Designing a nanobody against an Ecp2 effector domain protein

The target is an Ecp2 effector protein domain-containing protein from Sordariomycetes.

Target sequence: MYFAATIALFLGAASSALALPTPNVSTVAAAAAKVLVKVDLPAPNNWLTASRLYPSNVIAAYNAELAAYDAESWNAHILEKCQGFRDCTSTASYQGTNSGSTGGRYWFGEVYRGGPTTAADYERVPDASLGVTNSQMYTIKA

Starting nanobody, numbered sequentially rather than by an antibody scheme: QVQLQESGGGLVQAGGSLRLSCAASGNSEYIKNMGWYRQAPGKEREFVAAIDKDGNAYYADSVKGRFTISRDNAKNTVYLQMNSLKPEDTAVYYCASYLPLYWGQGTQVTVSS

Computed backbone of the complex, before any changes:
């Protein structure tokens, strides 16, 4: 029987628990999880990262088929990816059209270094052919 | 609205070199920032290198000093010169344009020890 042991004793800032083979809770010195907060951007949610973030500060990028996620679960996935990089300070998640080879619509996401972001680090992409929708941007607090 | 075609992948021994190319065509507003990402089996896609519209190059720490990105604006083509290749550089390499919103189909690079 698989137990997802989600209970862990956290020291300091918020952290995440990993599934363990046993439910035996012990105190382990763990790296504190980053606290990311949503960047307040006006609707519509057709935002991408601007030049301070891309390409100079990108760490990694991800994509997925639309059927595999919804906007909330995709954003959560990208936030989890940020936890896996020491230098990660902000995230972007959105839907878009990949017209470069396969066509079709996908979830896209990136994780960035470079410190906290503000609304000034993002720009609108209203071009319908790119189909940028459901943008969610998160940042560490300044 | 943007077409990306990667080429130049292959099998090479550790310590060897390869040069990847990516030809881009379509809306010029969306091909000003070009880059390379890679994905090893069972891993997430990761940033390798990028070159912006002004020609400034940016590199992941793992490739700095070994890889060089360049562009030929007359041909709308970017190149990734990969030197001193290591087995951990084995991956599918994807050309990307205008953030990672536009991805090509990828070209396989395999580095044997």

Every structure here is modelled, and every verdict on binding is a prediction from those models rather than a measurement.

Q: How does L99I/L101I alter the way the nanobody recognises the target?

A: Predicted recognition is about the same, so the starting design stays the baseline. Both CDR3 side chains remain hydrophobic. Position 99 keeps target L48 and adds T49 and Y54, while position 101 keeps target Y94 and adds L130. Extra contacts do not guarantee a gain.

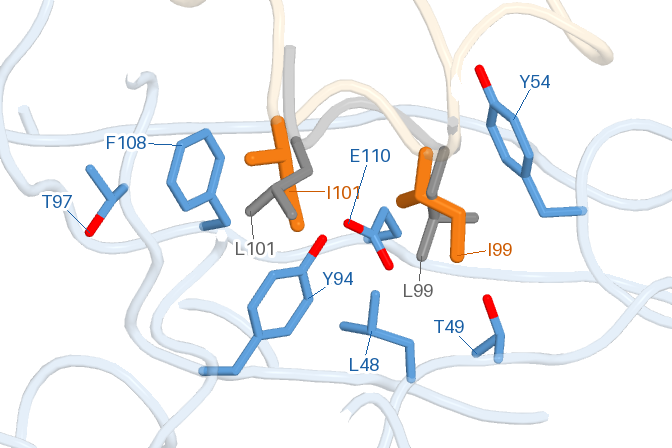
L99I/L101I near target L48, T49, Y54 and Y94, with old side chains gray, new ones orange and target residues blue. Dashes in these pictures mark polar contacts in a single prediction; the description keeps to bonds found in a majority of the models.

Q: Good or bad for binding: D52S/P100F?

A: Good, by prediction, and both swaps enter the baseline. In CDR2, position 52 lets go of target P55. In CDR3, proline has no lasting partner, whereas F100 rests against target Y54, A61 and E110. The gain could come from that ring, or from removing the proline or the aspartate.

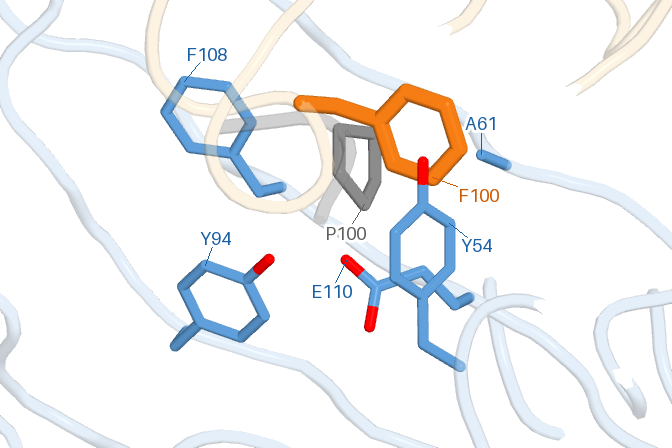
P100F beside target Y54, A61 and E110.

Q: What does Y30V/F100T do to binding?

A: It impairs predicted binding, and the baseline stands. In CDR1, Y30 hydrogen-bonds to target D127 and lies against L130; the short valine reaches neither. T100 keeps target A61 and hydrogen-bonds to E110 but leaves Y54. Either lost ring could contribute.

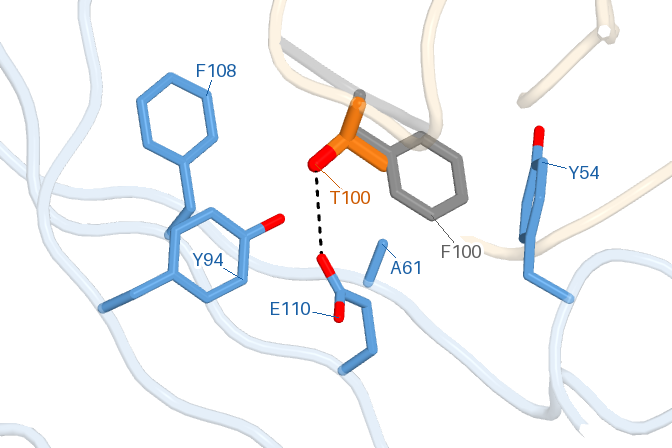
F100T with target Y54, A61 and E110.

Q: Should Y58P/Y102W go forward into affinity maturation?

A: It is optional; modelled binding seems unaffected, so the baseline is unchanged. In CDR2, proline covers target P55 and S56 as tyrosine does. In CDR3, the larger W102 adds target N98 to S99, G100 and L130.

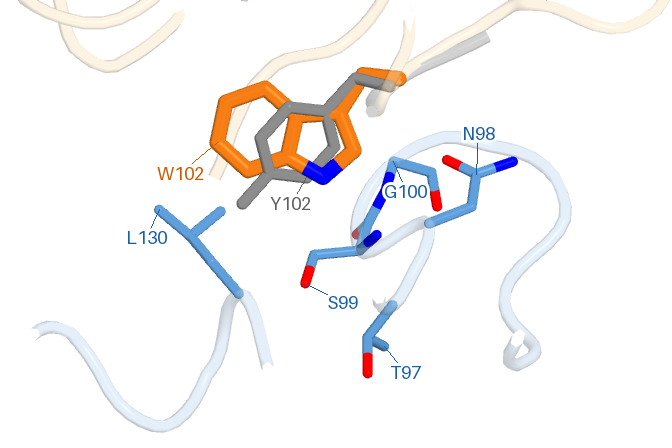
Y102W alongside target N98, S99, G100 and L130.

Q: L99V/L101Y: keep or toss, binding-wise?

A: Toss; predicted binding worsens sharply. V99 gains a backbone hydrogen bond to target Y54 but no longer reaches L48. Y101 gives up target G96 and F108, the leucine's partners in this baseline, for L130. Valine may be too short, or tyrosine too bulky, for these hydrophobic sites.

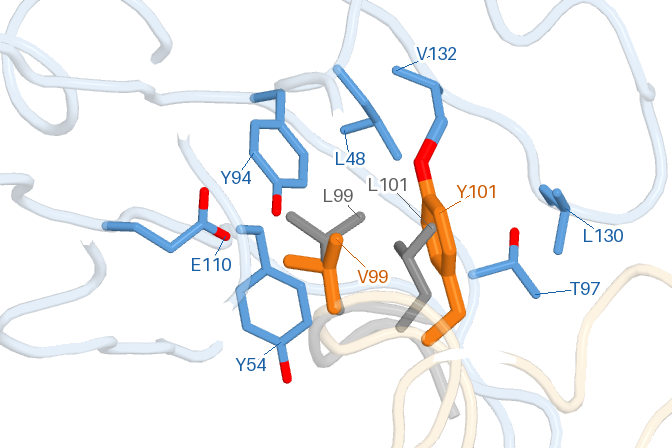
L99V/L101Y among target L48, Y54 and L130.

Q: How does Y58F/Y98R change recognition of the target?

A: Computed recognition worsens, and neither swap is kept. F58 preserves the contacts with target P55 and S56. In CDR3, R98 keeps target L48, meets Y54 and hydrogen-bonds to T49, but abandons L130. Binder F100 also loses target Y54, so the long, charged arginine may be competing with its neighbour.

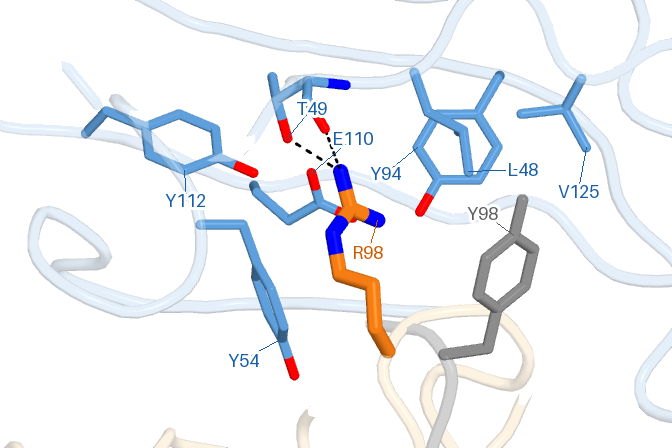
Y98R near target L48, T49 and Y54.

Q: Is I31L/F100E good or bad for binding?

A: Neither, in the prediction, so the baseline holds. CDR1 position 31 has no stable target contact either way. E100 trades the ring's partners for target F108 and sits near the similarly charged E110. Tolerating this suggests that position 100 does not need a ring.

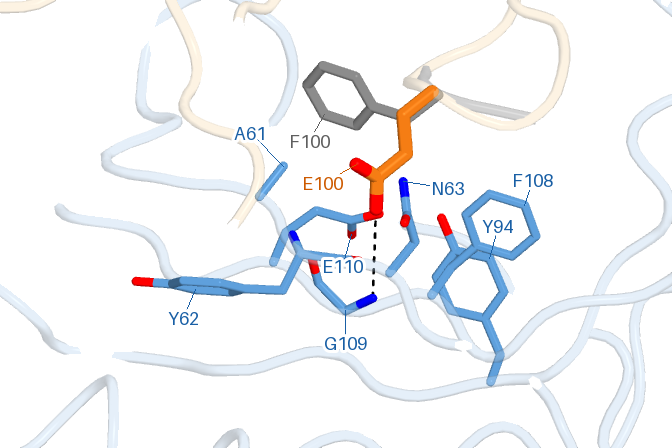
F100E beside target A61, F108 and E110.

Q: What effect does L99F/F100I have on binding?

A: It is expected to weaken binding and is dropped. F99 retains target L48 and Y54 and adds T49, while I100 exchanges target Y54 for F108. Nearby, binder Y98 loses target L48 and binder L101 loses target G96, so the reshaped loop may fit less well overall.

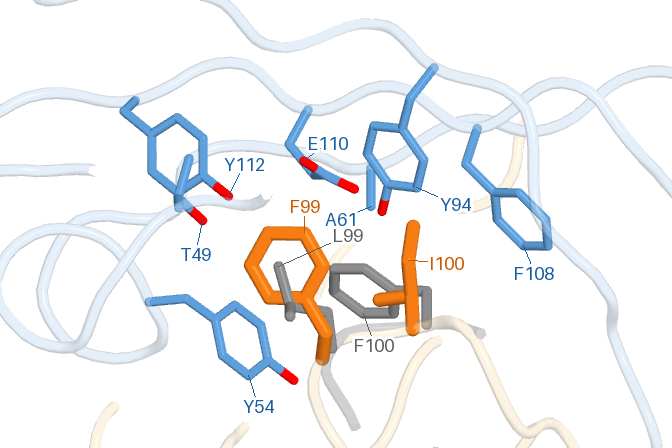
L99F/F100I with target T49, Y54, A61 and F108.

Q: Does F100L/Y102M belong in affinity maturation?

A: It is optional; predicted binding hardly moves, and the baseline stays. L100 only grazes target A61 and F108, again suggesting that extensive packing there is dispensable. The flexible M102 covers target S99, G100 and L130, just as tyrosine does.

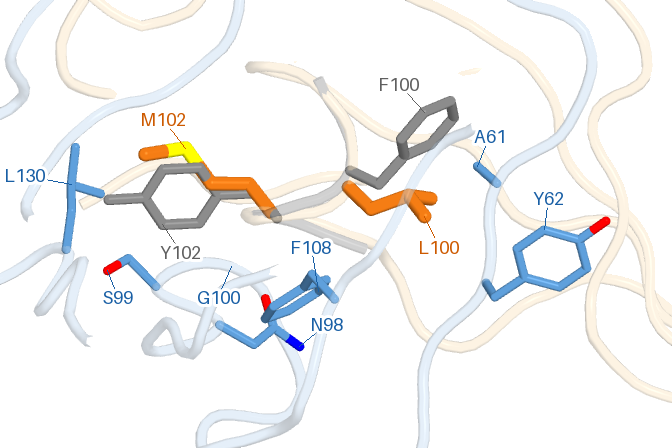
F100L/Y102M near target A61, S99, G100, F108 and L130.

Q: Keep or toss Y98W/Y102W?

A: Toss; modelled binding is far weaker. W98 keeps target L130 but shifts from L48 to V125, and W102 loses target G100. Binder L101 also slips off target G96. Since W102 is tolerated alongside P58, the trouble may be W98 or the combined bulk.

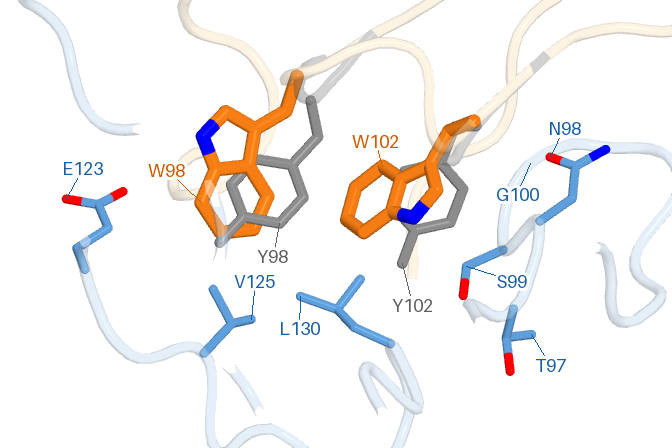
Y98W/Y102W among target S99, G100, V125 and L130.

Q: How does A57G/F100A affect recognition?

A: Predicted recognition improves, making this the baseline. CDR2 position 57 has no lasting target contact before or after. The small A100 touches only target F108, in place of Y54, A61 and E110, and binder L101 gains target L130. The contacts do not explain the gain well; smaller residues may let either loop settle more comfortably.

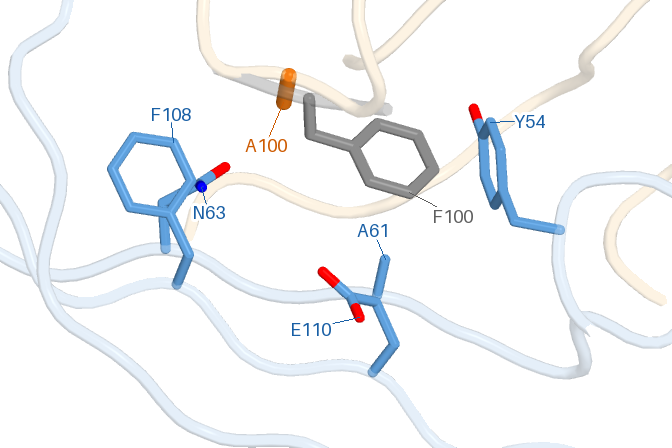
F100A with target Y54, A61, F108 and E110.

Q: Good or bad for binding: K53S/Y98F?

A: Good, the model predicts, and both swaps join the baseline. CDR2 position 53 sheds a positive charge but has no steady partner in either form. Without the hydroxyl, F98 keeps target L48 and L130 and moves from V125 to P126, while binder L101 gains target L48. A plain ring plausibly suits this nonpolar patch, though either swap could be responsible.

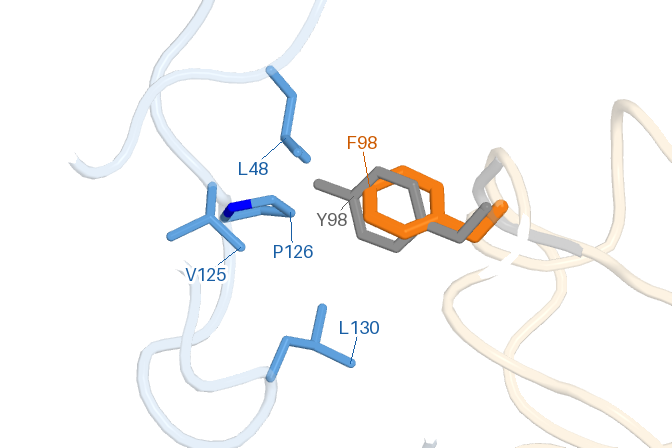
Y98F beside target L48, V125, P126 and L130.

Q: What does L99I/Y102W do to binding?

A: It greatly impairs predicted binding and is discarded. I99 adds target E110, and W102 adds target N98, G100 and a hydrogen bond to S99. However, framework E44 and R45 lose hydrogen bonds to target Y69 and N63, respectively. Each swap is tolerated in an earlier round, so their pairing or the changed baseline may matter.

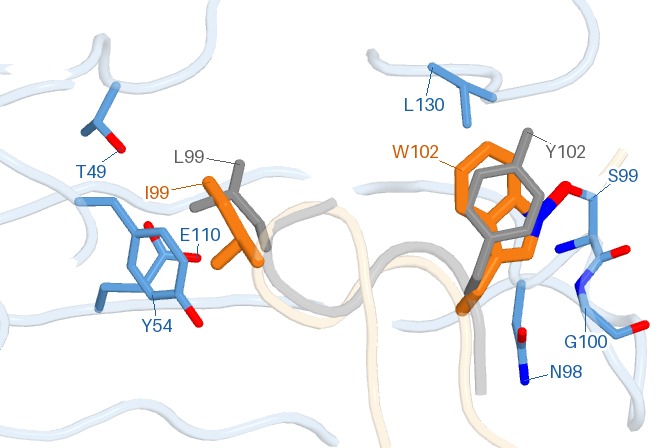
L99I/Y102W near target Y54, N98, S99 and E110.

Q: Should N33D/L101S go into affinity maturation?

A: No; it seems to undermine modelled binding severely. In CDR1, D33 still touches target P55. L101 nestles against target L48, G96 and F108 and pairs its backbone with S99, whereas serine merely brushes N98. Losing that hydrophobic anchor is a likely cause, although the new charge may contribute.

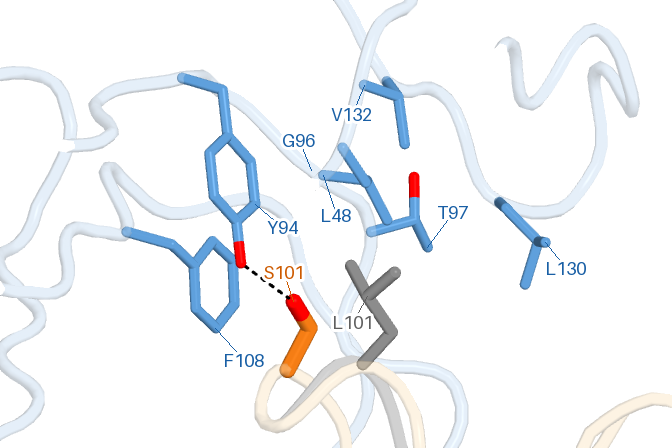
L101S among target L48, G96 and F108.

Q: Y58D/L99F: keep or toss?

A: Toss; computed binding falls steeply. Y58 lies against target P55 and S56, but the short, charged aspartate only skims that loop. F99 adds target T49, while binder F98 loses target P126. Both rounds containing L99F fare worse, though neither isolates it.

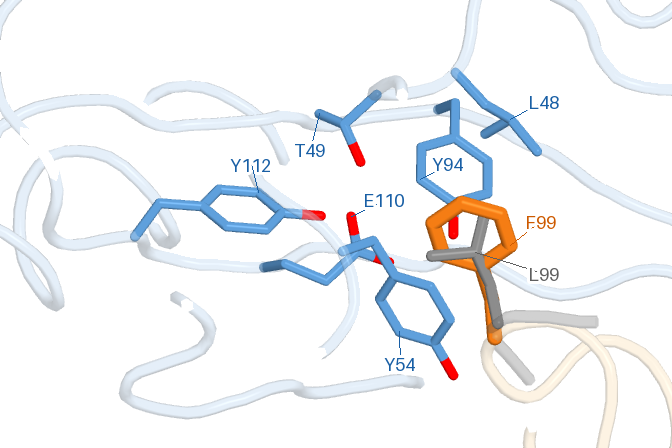
L99F with target L48, T49 and Y54.

Q: How does S52D/A100P alter recognition?

A: Predicted recognition becomes much worse, so the baseline stands. Restoring these starting residues removes a faint contact between position 52 and target P55, while position 100 still meets target F108. Framework E44 loses its hydrogen bond to target Y69. The local contacts explain little; proline may constrain CDR3, or aspartate may be unwelcome in CDR2.

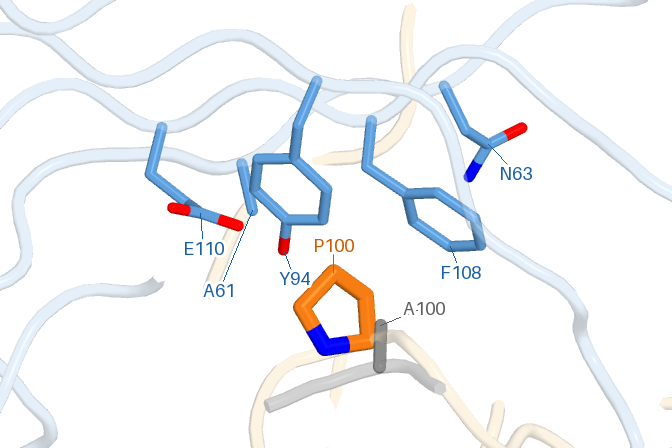
A100P beside target A61, F108 and E110.

Q: Is Y58N/F98Y good or bad for binding?

A: Bad, by prediction, and it is not kept. N58 replaces the ring's packing on target P55 with hydrogen bonds to the backbone of P55 and V58. Y98 moves from target P126 back to V125. The new polar bonds apparently do not offset what the pair gives up.

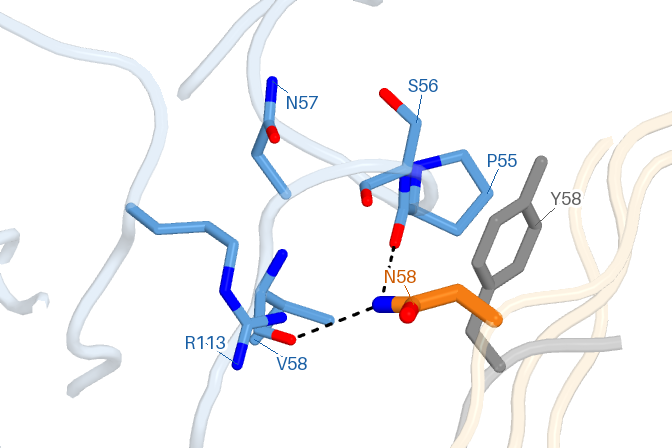
Y58N alongside target P55, S56 and V58.

Q: What does Y30S/N33T do to binding?

A: It strongly impairs expected binding and is set aside. S30 loses the tyrosine's contact with target P126, while T33 keeps target P55 and adds Y54. Framework R45 and F47 lose their backbone hydrogen bonds to target N63 and A61, suggesting that these CDR1 changes disturb how the whole nanobody sits.

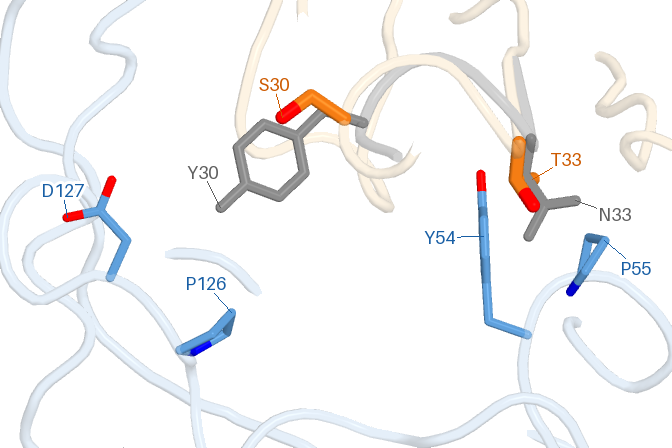
Y30S/N33T near target Y54, P55, P126 and D127.

The best design carries D52S/K53S/A57G/Y98F/P100A. Its interface is modelled with confidence, and it is predicted to bind far better than the start.

Final sequence: QVQLQESGGGLVQAGGSLRLSCAASGNSEYIKNMGWYRQAPGKEREFVAAISSDGNGYYADSVKGRFTISRDNAKNTVYLQMNSLKPEDTAVYYCASFLALYWGQGTQVTVSS

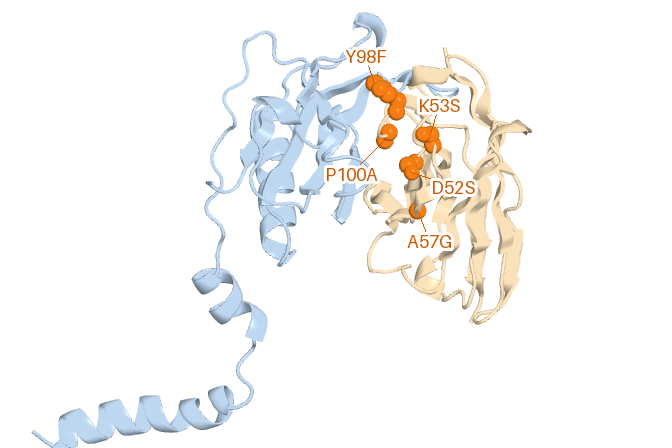
The final complex, with the target pale blue, the binder pale orange and side chains that differ from the start as orange spheres.

What does this target want? Because swaps come in pairs, preferences at single positions are inferences. The predictions favor a hydrophobic CDR3 of moderate bulk: F98 against target L48, P126 and L130, L99 against target L48 and Y54, and L101 against target L48, G96 and F108. Alanine suffices at binder position 100, and tyrosine or methionine serves at 102. They also favor keeping binder Y30 and N33, a ring at 58 over target P55 and S56, and small neutral residues at 52, 53 and 57.

The framework shares the modelled interface: E44 hydrogen-bonds to target Y69 and H77, while R45, F47 and W103 pair their backbones with target N63, A61 and S101. The predictions disfavor designs that disturb those bonds, restore D52 with P100, or shrink Y30, as well as those with aspartate or asparagine at 58, arginine or tryptophan at 98, valine or phenylalanine at 99, or serine or tyrosine at 101.